Substitutions in an antibody Fv against a DUF2789 domain-containing protein

The target is a small, acidic DUF2789 domain-containing protein. The site is a mostly helical surface toward its C-terminal end, together with neighbouring loops. All structures and outcomes here are computed, and none comes from a binding measurement.

Target sequence: MFEPQPTLELLFEQLGLDASEEAIDQFIKTHQLPADVALHQADFWTTGQRQFLESHWEKDDDWAIVVDELNQQLHVDSSPEV

Starting Fv: VH: EVQLVQSGAEVKKPGESLKISCKGSGYSLNFVRVGWVRQMPGKGLEWMGDIDPYRSKITYSEKFKVQVTISADKSISTAYLQWSSLKASDTAMYYCARFRPIKLSGRGYVMAYWGQGTLVTVSS VL: DIVMTQTPLSLSVTPGQPASISCRSSQSLVNSNGDTLLHWYLQKPGQSPQLLIYKASKRRSGVPDRFSGSGSGTDFTLKISRVEAEDVGVYYCSQSRQSPKTFGQGTKVEIK

Folding the sequences together gives this model.
């Protein structure tokens, strides 16, 4: 079965967030995380949002790629990593 | 389905320039780190360097940093590996690979998704 | 540079029998978070490398459970409990603990 690849916009919709390009950019700029704080453990998520992020990442399913992208973008200020 | 699509095989002469490409199929590479790996005929794998296009940060293996240029064009979501003057010893398969975090933090990455490879043959 | 040493370099296995590949690093692969940055790849004939195991022991999604990784610090093992025809190829261990990222020499696995 062919399903569309999830996108960052679709992820924001799944999380109940404003998914416009401008809103996503602003969210990323204002929610940067320290390097040792895991994406799903940030204090600004609801329990359901955390469960969605962690479970799909752990399953390495189609959403995991998009979760990886969000993780990297929320750690831009706190990385580099070797 | 995640795919990295590389440009096609190249046959070149020593002294010529070359730029090969790596593009994500169905997703953007602008926010993920991309590495380049060389495999000489009959040999193992060698990391050449990687690029974080969002930060515009490039890390090179010392072995390769004067031999190649790694770059990206964010407008078309494409990473590049480039030589200004090829040598016969550059004959090899070149892979791009997308890094994935080993956990959801800013620490620890692994090359999880690999392109199909670009065979570069340099001969007189 | 962290040197990765694989043994054996070649392995010929009867179908259905186990296989074991060792990898040793010249330095610890544990980072400041306590994660072990040792990974295993398989390159099947004519194909790109594919990630099998990351963090020494974690199977990537879709990798059969007959593959297992173990080890700590500097000594690591990949085991295949029952080798199948589709498992042939060259296995590489790799470290991403520090730059330059390095690979072992490869272990070629063949079916008798």
């Amino acid at each position: 079965m062919f399903e569309p690849q999830p996108t960052l916009e679709l992820l924001f919709e799944q999380l109940g967030l404003d998914a416009s390009e401008e809103a996503i950019d602003q969210f990323i700029k204002t929610h940067q995380l320290p390097a040792d704080v895991a994406l799903h453990q940030a204090d600004f998520w609801t329990t359901g949002q955390r469960q969605f992020l962690e479970s799909h990442w752990e399953k390495d399913d189609d959403w995991a790629i998009v979760v990886d992208e969000l993780n990297q973008q929320l750690h831009v200020d706190s990385s580099p990593e070797v | 389905e995640v795919q990295l699509v590389q440009s096609g095989a190249e046959v070149k002469k020593p002294g010529e320039s070359l730029k090969i490409s790596c593009k994500g199929s169905g997703y953007s590479l602008n926010f993920v780190r991309v590495g380049w790996v060389r495999q000489m005929p009959g040999k193992g794998l060698e990391w050449m360097g990687d690029i974080d296009p969002y930060r515009s940060k490039i890390t090179y293996s010392e072995k390769f940093k004067v031999q190649v240029t790694i770059s990206a064009d964010k407008s078309i979501s494409t990473a590049y590996l480039q030589w200004s003057s090829l040598k016969a010893s550059d004959t090899a398969m070149y892979y791009c690979a997308r890094f994935r975090p080993i956990k959801l933090s800013g620490r620890g990455y692994v090359m999880a998704y690999w392109g199909q490879g670009t065979l570069v043959t340099v001969s007189s | 540079d962290i040197v990765m040493t694989q043994t054996p370099l070649s392995l010929s296995v009867t179908p259905g029998q186990p296989a074991s590949i060792s990898c040793r690093s010249s330095q610890s692969l544990v980072n400041s978070n306590g994660d072990t940055l040792l990974h295993w790849y398989l390159q099947k004939p004519g194909q790109s490398p594919q990630l099998l195991i990351y963090k020494a022991s974690k199977r990537r999604s879709g990798v059969p459970d007959r593959f297992s990784g173990s080890g700590s610090g500097t000594d690591f093992t990949l085991k295949i409990s029952r080798v199948e025809a589709e498992d042939v190829g060259v296995y590489y261990c790799s470290q991403s603990r520090q730059s330059p990222k390095t690979f072992g020499q490869g272990t070629k696995v063949e079916i008798k």

Residues are numbered sequentially along each chain, without an antibody numbering scheme. In the starting model, CDR-H3 supplies much of the interface. VH L104 nestles among target L39, H40, W57, V67 and N71, while VH R100 forms salt bridges with target D60 and D68. CDR-H1 and CDR-H2 meet the helix around target Q73 and V76, and VL reaches target K59 and D60. Each round is compared with the baseline, meaning the best design so far.

Round 1 makes VH P101->S in CDR-H3, and computed binding goes up. Proline only rests against target D68, whereas serine hydrogen-bonds to it through both backbone and side chain. Proline lacks a backbone NH, so giving the carboxylate an NH and a hydroxyl is a plausible source of the gain. Elsewhere, VH R100 loses its salt bridge to target D68, while VH E1, Y27 and V32 pick up target D62, Q5 and Q72, respectively. This design becomes the baseline.

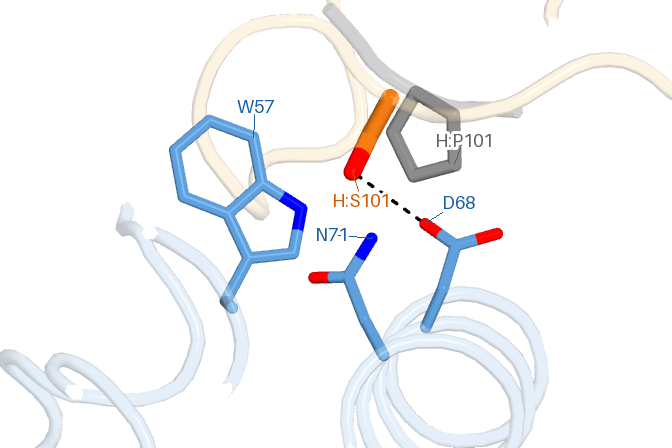
VH P101->S, with the old side chain in gray, the new one in orange, and target W57, D68 and N71 in blue. Dashes in these pictures mark polar contacts in a single prediction; the text counts only contacts that most of the models share.

Round 2 tries VH V32->Y in CDR-H1, a large predicted loss. Valine sits against target Q72, but the tyrosine variant cannot be placed reliably on the target, so its contacts are unknown. The ring may simply be too big to fit so close to the helix. Valine stays.

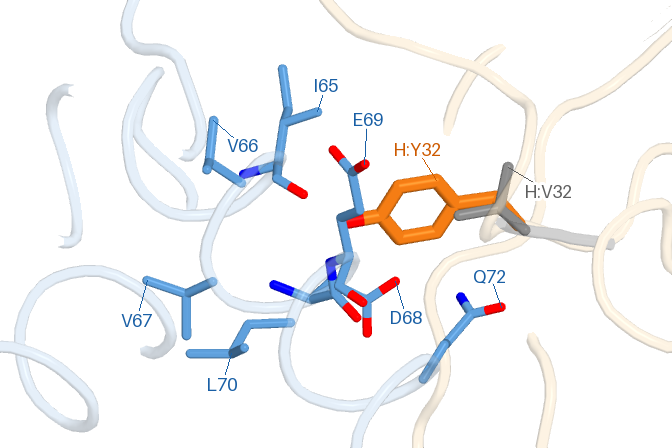
VH V32->Y laid onto the earlier design's pose, beside target I65 through L70 and Q72.

In round 3, VH V32->N scores about level with the baseline. Asparagine keeps the contact with target Q72 and adds a hydrogen bond to it. Taken with tyrosine, this suggests that size matters more than polarity here. The substitution is not kept.

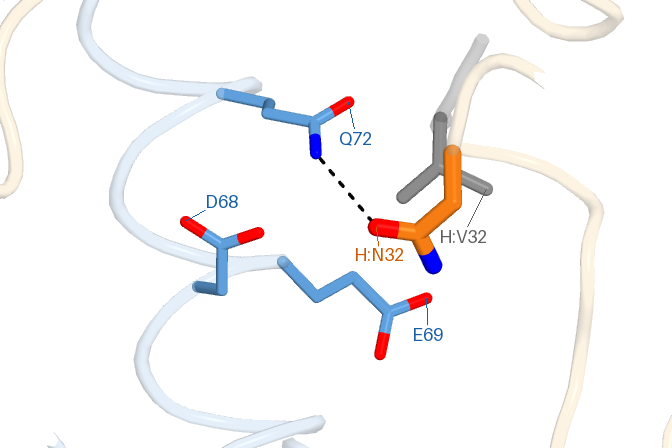
VH V32->N with target D68, E69 and Q72.

Round 4, VH Y27->F in CDR-H1, leaves computed binding essentially unchanged. The ring still lies against target I65, but the packing and hydrogen bond with target Q5 disappear, while VL N33 gains a hydrogen bond to target D36. The hydroxyl appears dispensable, though the baseline retains it.

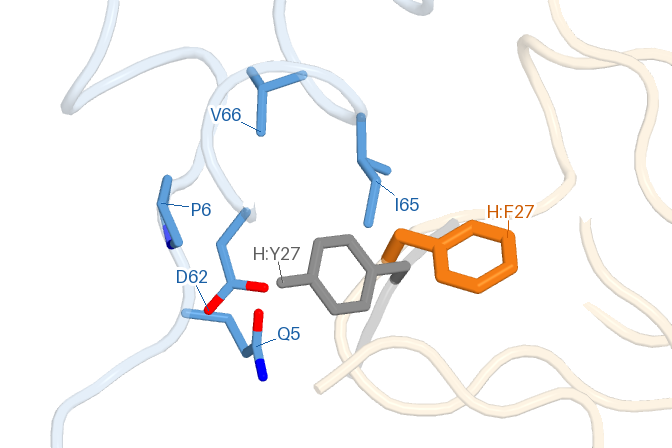
VH Y27->F near target Q5, P6, I65 and V66.

Round 5 brings VH R107->S in CDR-H3, which is neutral by the score. Arginine leans on target A35 and D36 and hydrogen-bonds to the backbone of target V82, whereas serine touches target E81 instead. Even on an acidic target, this positive charge seems to add little. Arginine remains.

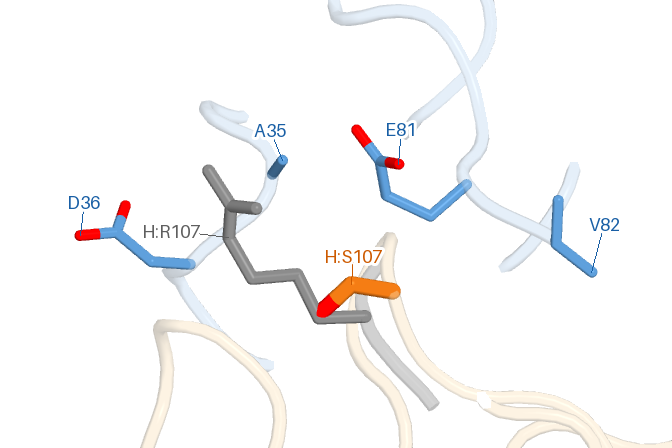
VH R107->S with target A35, D36, E81 and V82.

Round 6 moves to CDR-L2 with VL S61->Y, and predicted binding holds steady. Serine touches target K59 and hydrogen-bonds to its backbone. Tyrosine gives up that bond and lies across target K59 and D60, while the VH F99 backbone gains a hydrogen bond to target Q72. It looks like an even trade and is not carried forward.

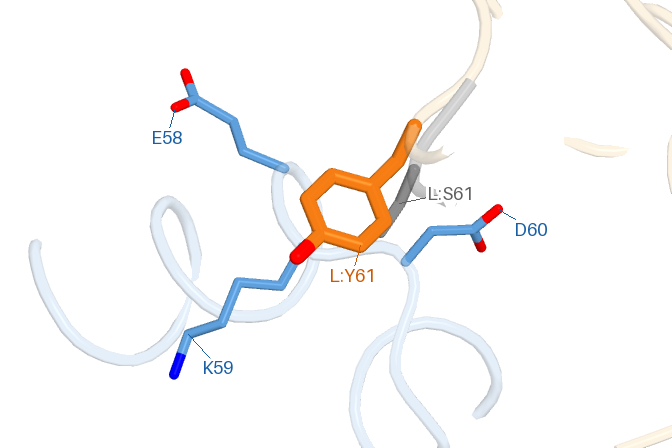
VL S61->Y beside target E58, K59 and D60.

In round 7, VL S32->K in CDR-L1 makes no real difference to computed binding. Neither residue holds a lasting contact with the target. Hydrogen bonds shift elsewhere, with gains at VH F31, F99 and G106 and losses at VH E1, R55 and Y113, but the added charge finds no partner. The baseline stands.

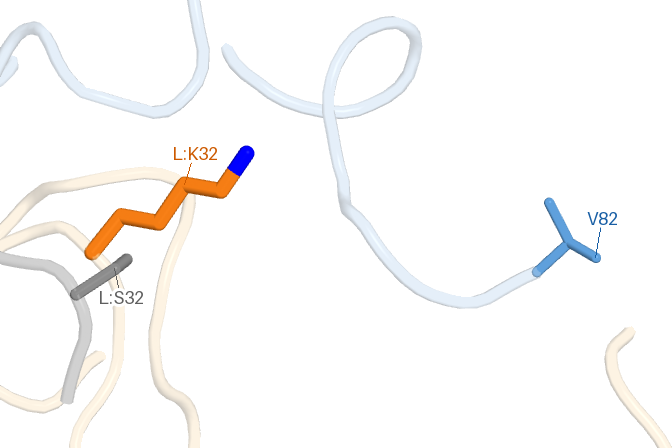
VL S32->K shown with target V82.

Round 8, VH S105->T in CDR-H3, is predicted to improve binding. The backbone hydrogen bond to target N71 persists, and threonine adds packing against target A38. Its extra methyl group probably suits that small nonpolar surface without disturbing the loop. Threonine joins the baseline.

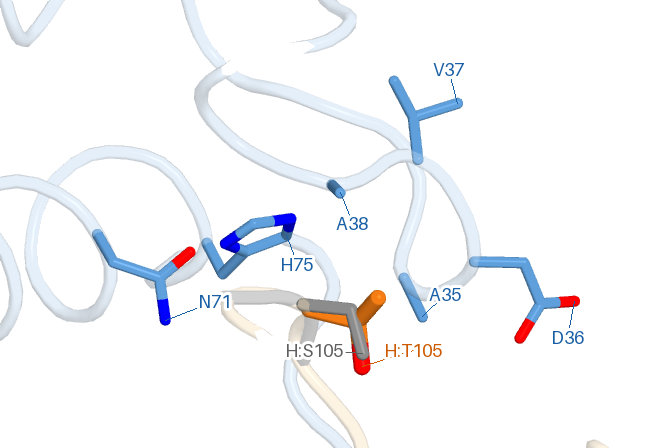
VH S105->T with target A35 through A38, N71 and H75.

Round 9 changes the next residue, VH G106->R, and computed binding goes down sharply. The glycine backbone hydrogen-bonds to target A35 and S79. Arginine keeps the A35 bond, spreads over target A35, H75, S78 and S79, and hydrogen-bonds to both serines, while VH Y27 loses its packing with target Q5. These richer contacts do not explain the loss. The loop may need a backbone shape that glycine adopts most easily. Glycine stays.

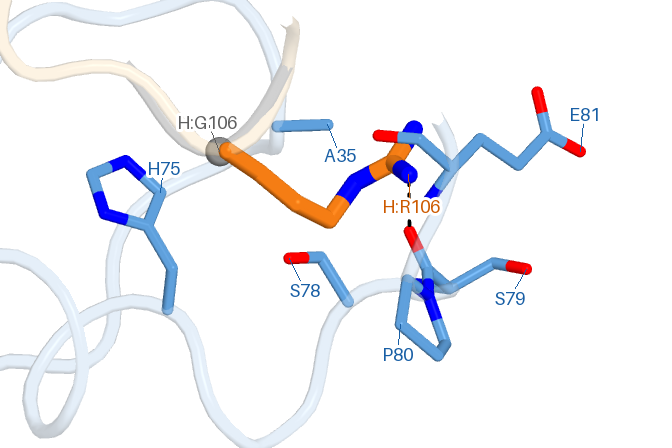
VH G106->R among target A35, H75, S78 and S79.

Round 10 tries VH G106->L, which scores far below the baseline. Leucine touches target H75, S78 and P80, and its backbone bonds to target A35 and E81 but no longer to S79. Elsewhere, VH R55 gains contacts, but the VH S101 backbone bond to target D68, the VH R98 bond to target I65 and the VH R107 salt bridge to target D36 are lost. Since charged and nonpolar replacements both fare badly, bulk or backbone restriction is the likelier cause. Leucine is dropped.

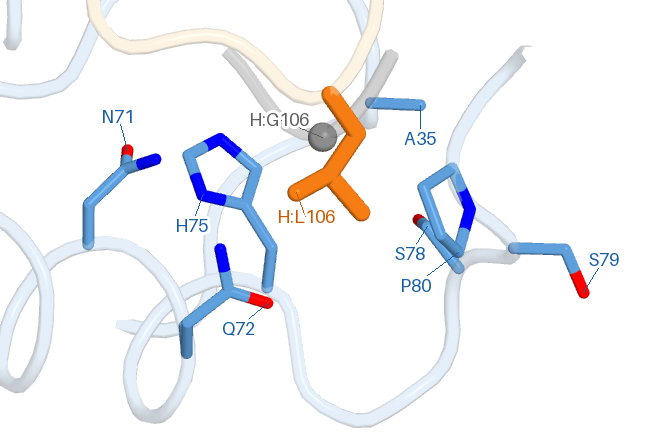
VH G106->L among target A35, H75, S78, S79 and P80.

Round 11 makes VH D52->L in CDR-H2, a large predicted gain. Aspartate has no stable target contact, whereas leucine settles against target V76. VH Y54 leaves that valine and hydrogen-bonds to target D25, VH F31 gains packing with target L8 and a backbone bond to target Q73, and VH R98 lets go of target I65. The benefit could come from the new packing or from removing a negative charge facing an acidic protein. Leucine enters the baseline.

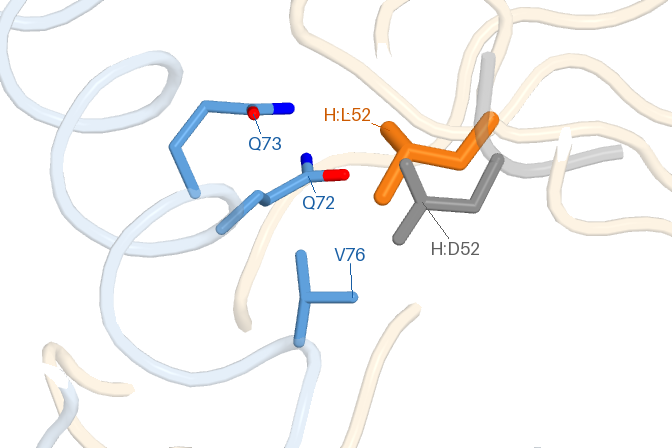
VH D52->L with the old binder laid onto the new pose, beside target Q72, Q73 and V76.

Round 12 repeats VH G106->R on this baseline, and it is inferior by the score. Arginine retains the backbone bond with target A35, contacts target H75, S78 and P80, and hydrogen-bonds to the H75 backbone. As with the earlier replacements, the bond from glycine's own backbone to target S79 is missing, which fits a need for glycine's geometry. Glycine is retained.

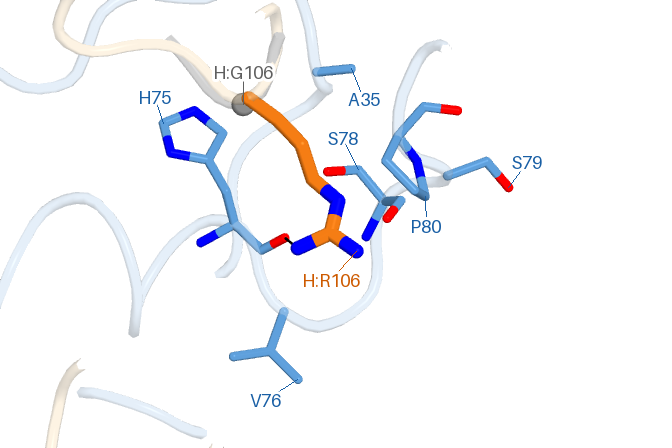
VH G106->R with target A35, H75, S78, S79 and P80.

In round 13, VH K57->M in CDR-H2 is predicted to leave binding much as it is. Lysine's hydrogen bond to the target V76 backbone gives way to nonpolar contact with target V76 and P80, and VH F99 and VL K101 now touch target V82. The exchange appears to balance out, and lysine stays.

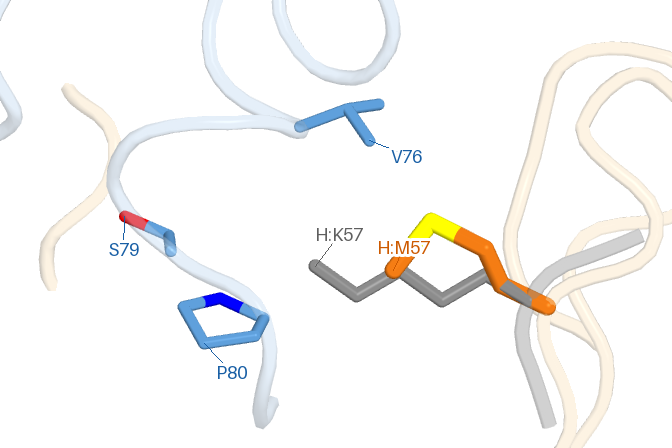
VH K57->M near target V76, S79 and P80.

Round 14, VH F31->Y in CDR-H1, roughly ties with the baseline by the score. Either ring rests against target L8, E69 and Q73, with the same backbone hydrogen bond to Q73. The hydroxyl adds no target contact, and phenylalanine is kept.

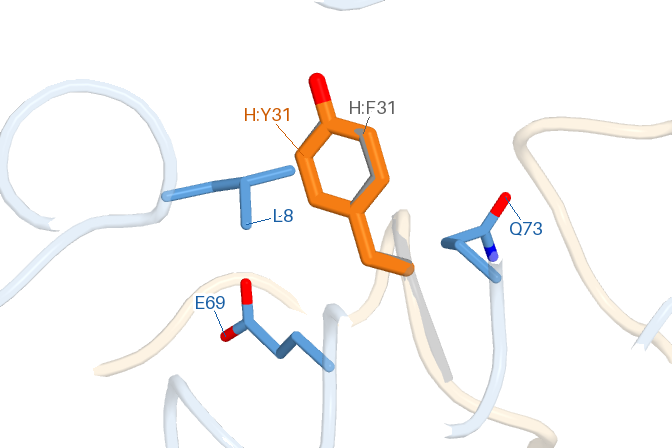
VH F31->Y with target L8, E69 and Q73.

Round 15 tries VH L52->N, and computed binding stays about the same. Packing against target V76 is replaced by a hydrogen bond to target Q73. Asparagine resembles the original aspartate in shape but is neutral, so its matching leucine suggests that the round 11 gain owes more to removing the charge than to hydrophobic packing. Leucine remains.

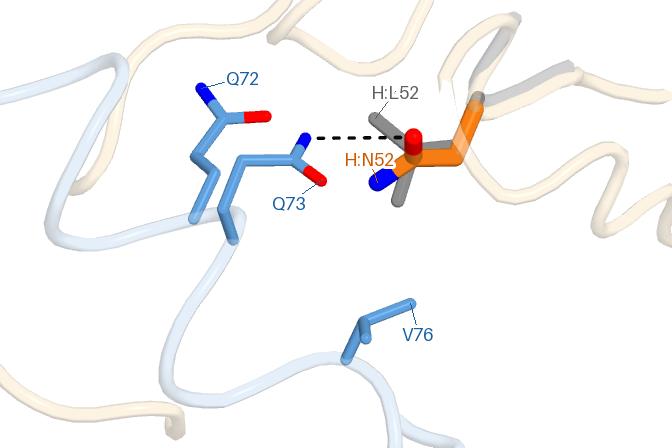
VH L52->N beside target Q72, Q73 and V76.

The best design overall is the one from round 11, carrying VH P101->S, S105->T and D52->L with VL unchanged. It scores far above the starting Fv, and its interface is predicted with confidence.

Final Fv: VH: EVQLVQSGAEVKKPGESLKISCKGSGYSLNFVRVGWVRQMPGKGLEWMGDILPYRSKITYSEKFKVQVTISADKSISTAYLQWSSLKASDTAMYYCARFRSIKLTGRGYVMAYWGQGTLVTVSS VL: DIVMTQTPLSLSVTPGQPASISCRSSQSLVNSNGDTLLHWYLQKPGQSPQLLIYKASKRRSGVPDRFSGSGSGTDFTLKISRVEAEDVGVYYCSQSRQSPKTFGQGTKVEIK

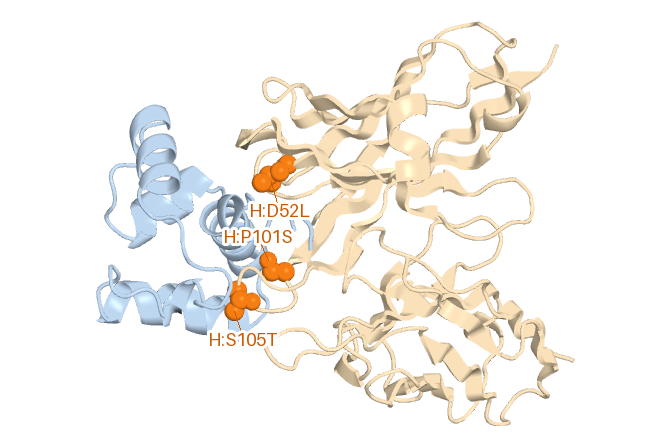
The whole final complex, with the target in pale blue, the binder in pale orange and the side chains that differ from the start as orange spheres.

The predictions favor a binder that holds this target mainly through VH. In CDR-H3, VH L104 fills the patch around target L39, W57 and V67, and VH R98 and R100 pair with target E69 and D60, although no round substitutes these residues. Around them, the favored choices are a small hydrogen-bond donor with a free backbone NH at VH 101, threonine at VH 105 against target A38, and glycine at VH 106.

Along the helix from target E69 to V76, the predictions favor an uncharged residue at VH 52, either leucine or asparagine, and a compact one at VH 32. Phenylalanine and tyrosine serve about equally at VH 27 and 31, and VH 57, VH 107, VL 32 and VL 61 tolerate the substitutions tried. The things to avoid are proline at VH 101, a negative charge at VH 52, a large ring at VH 32 and a bulky side chain at VH 106, even when it appears to add contacts.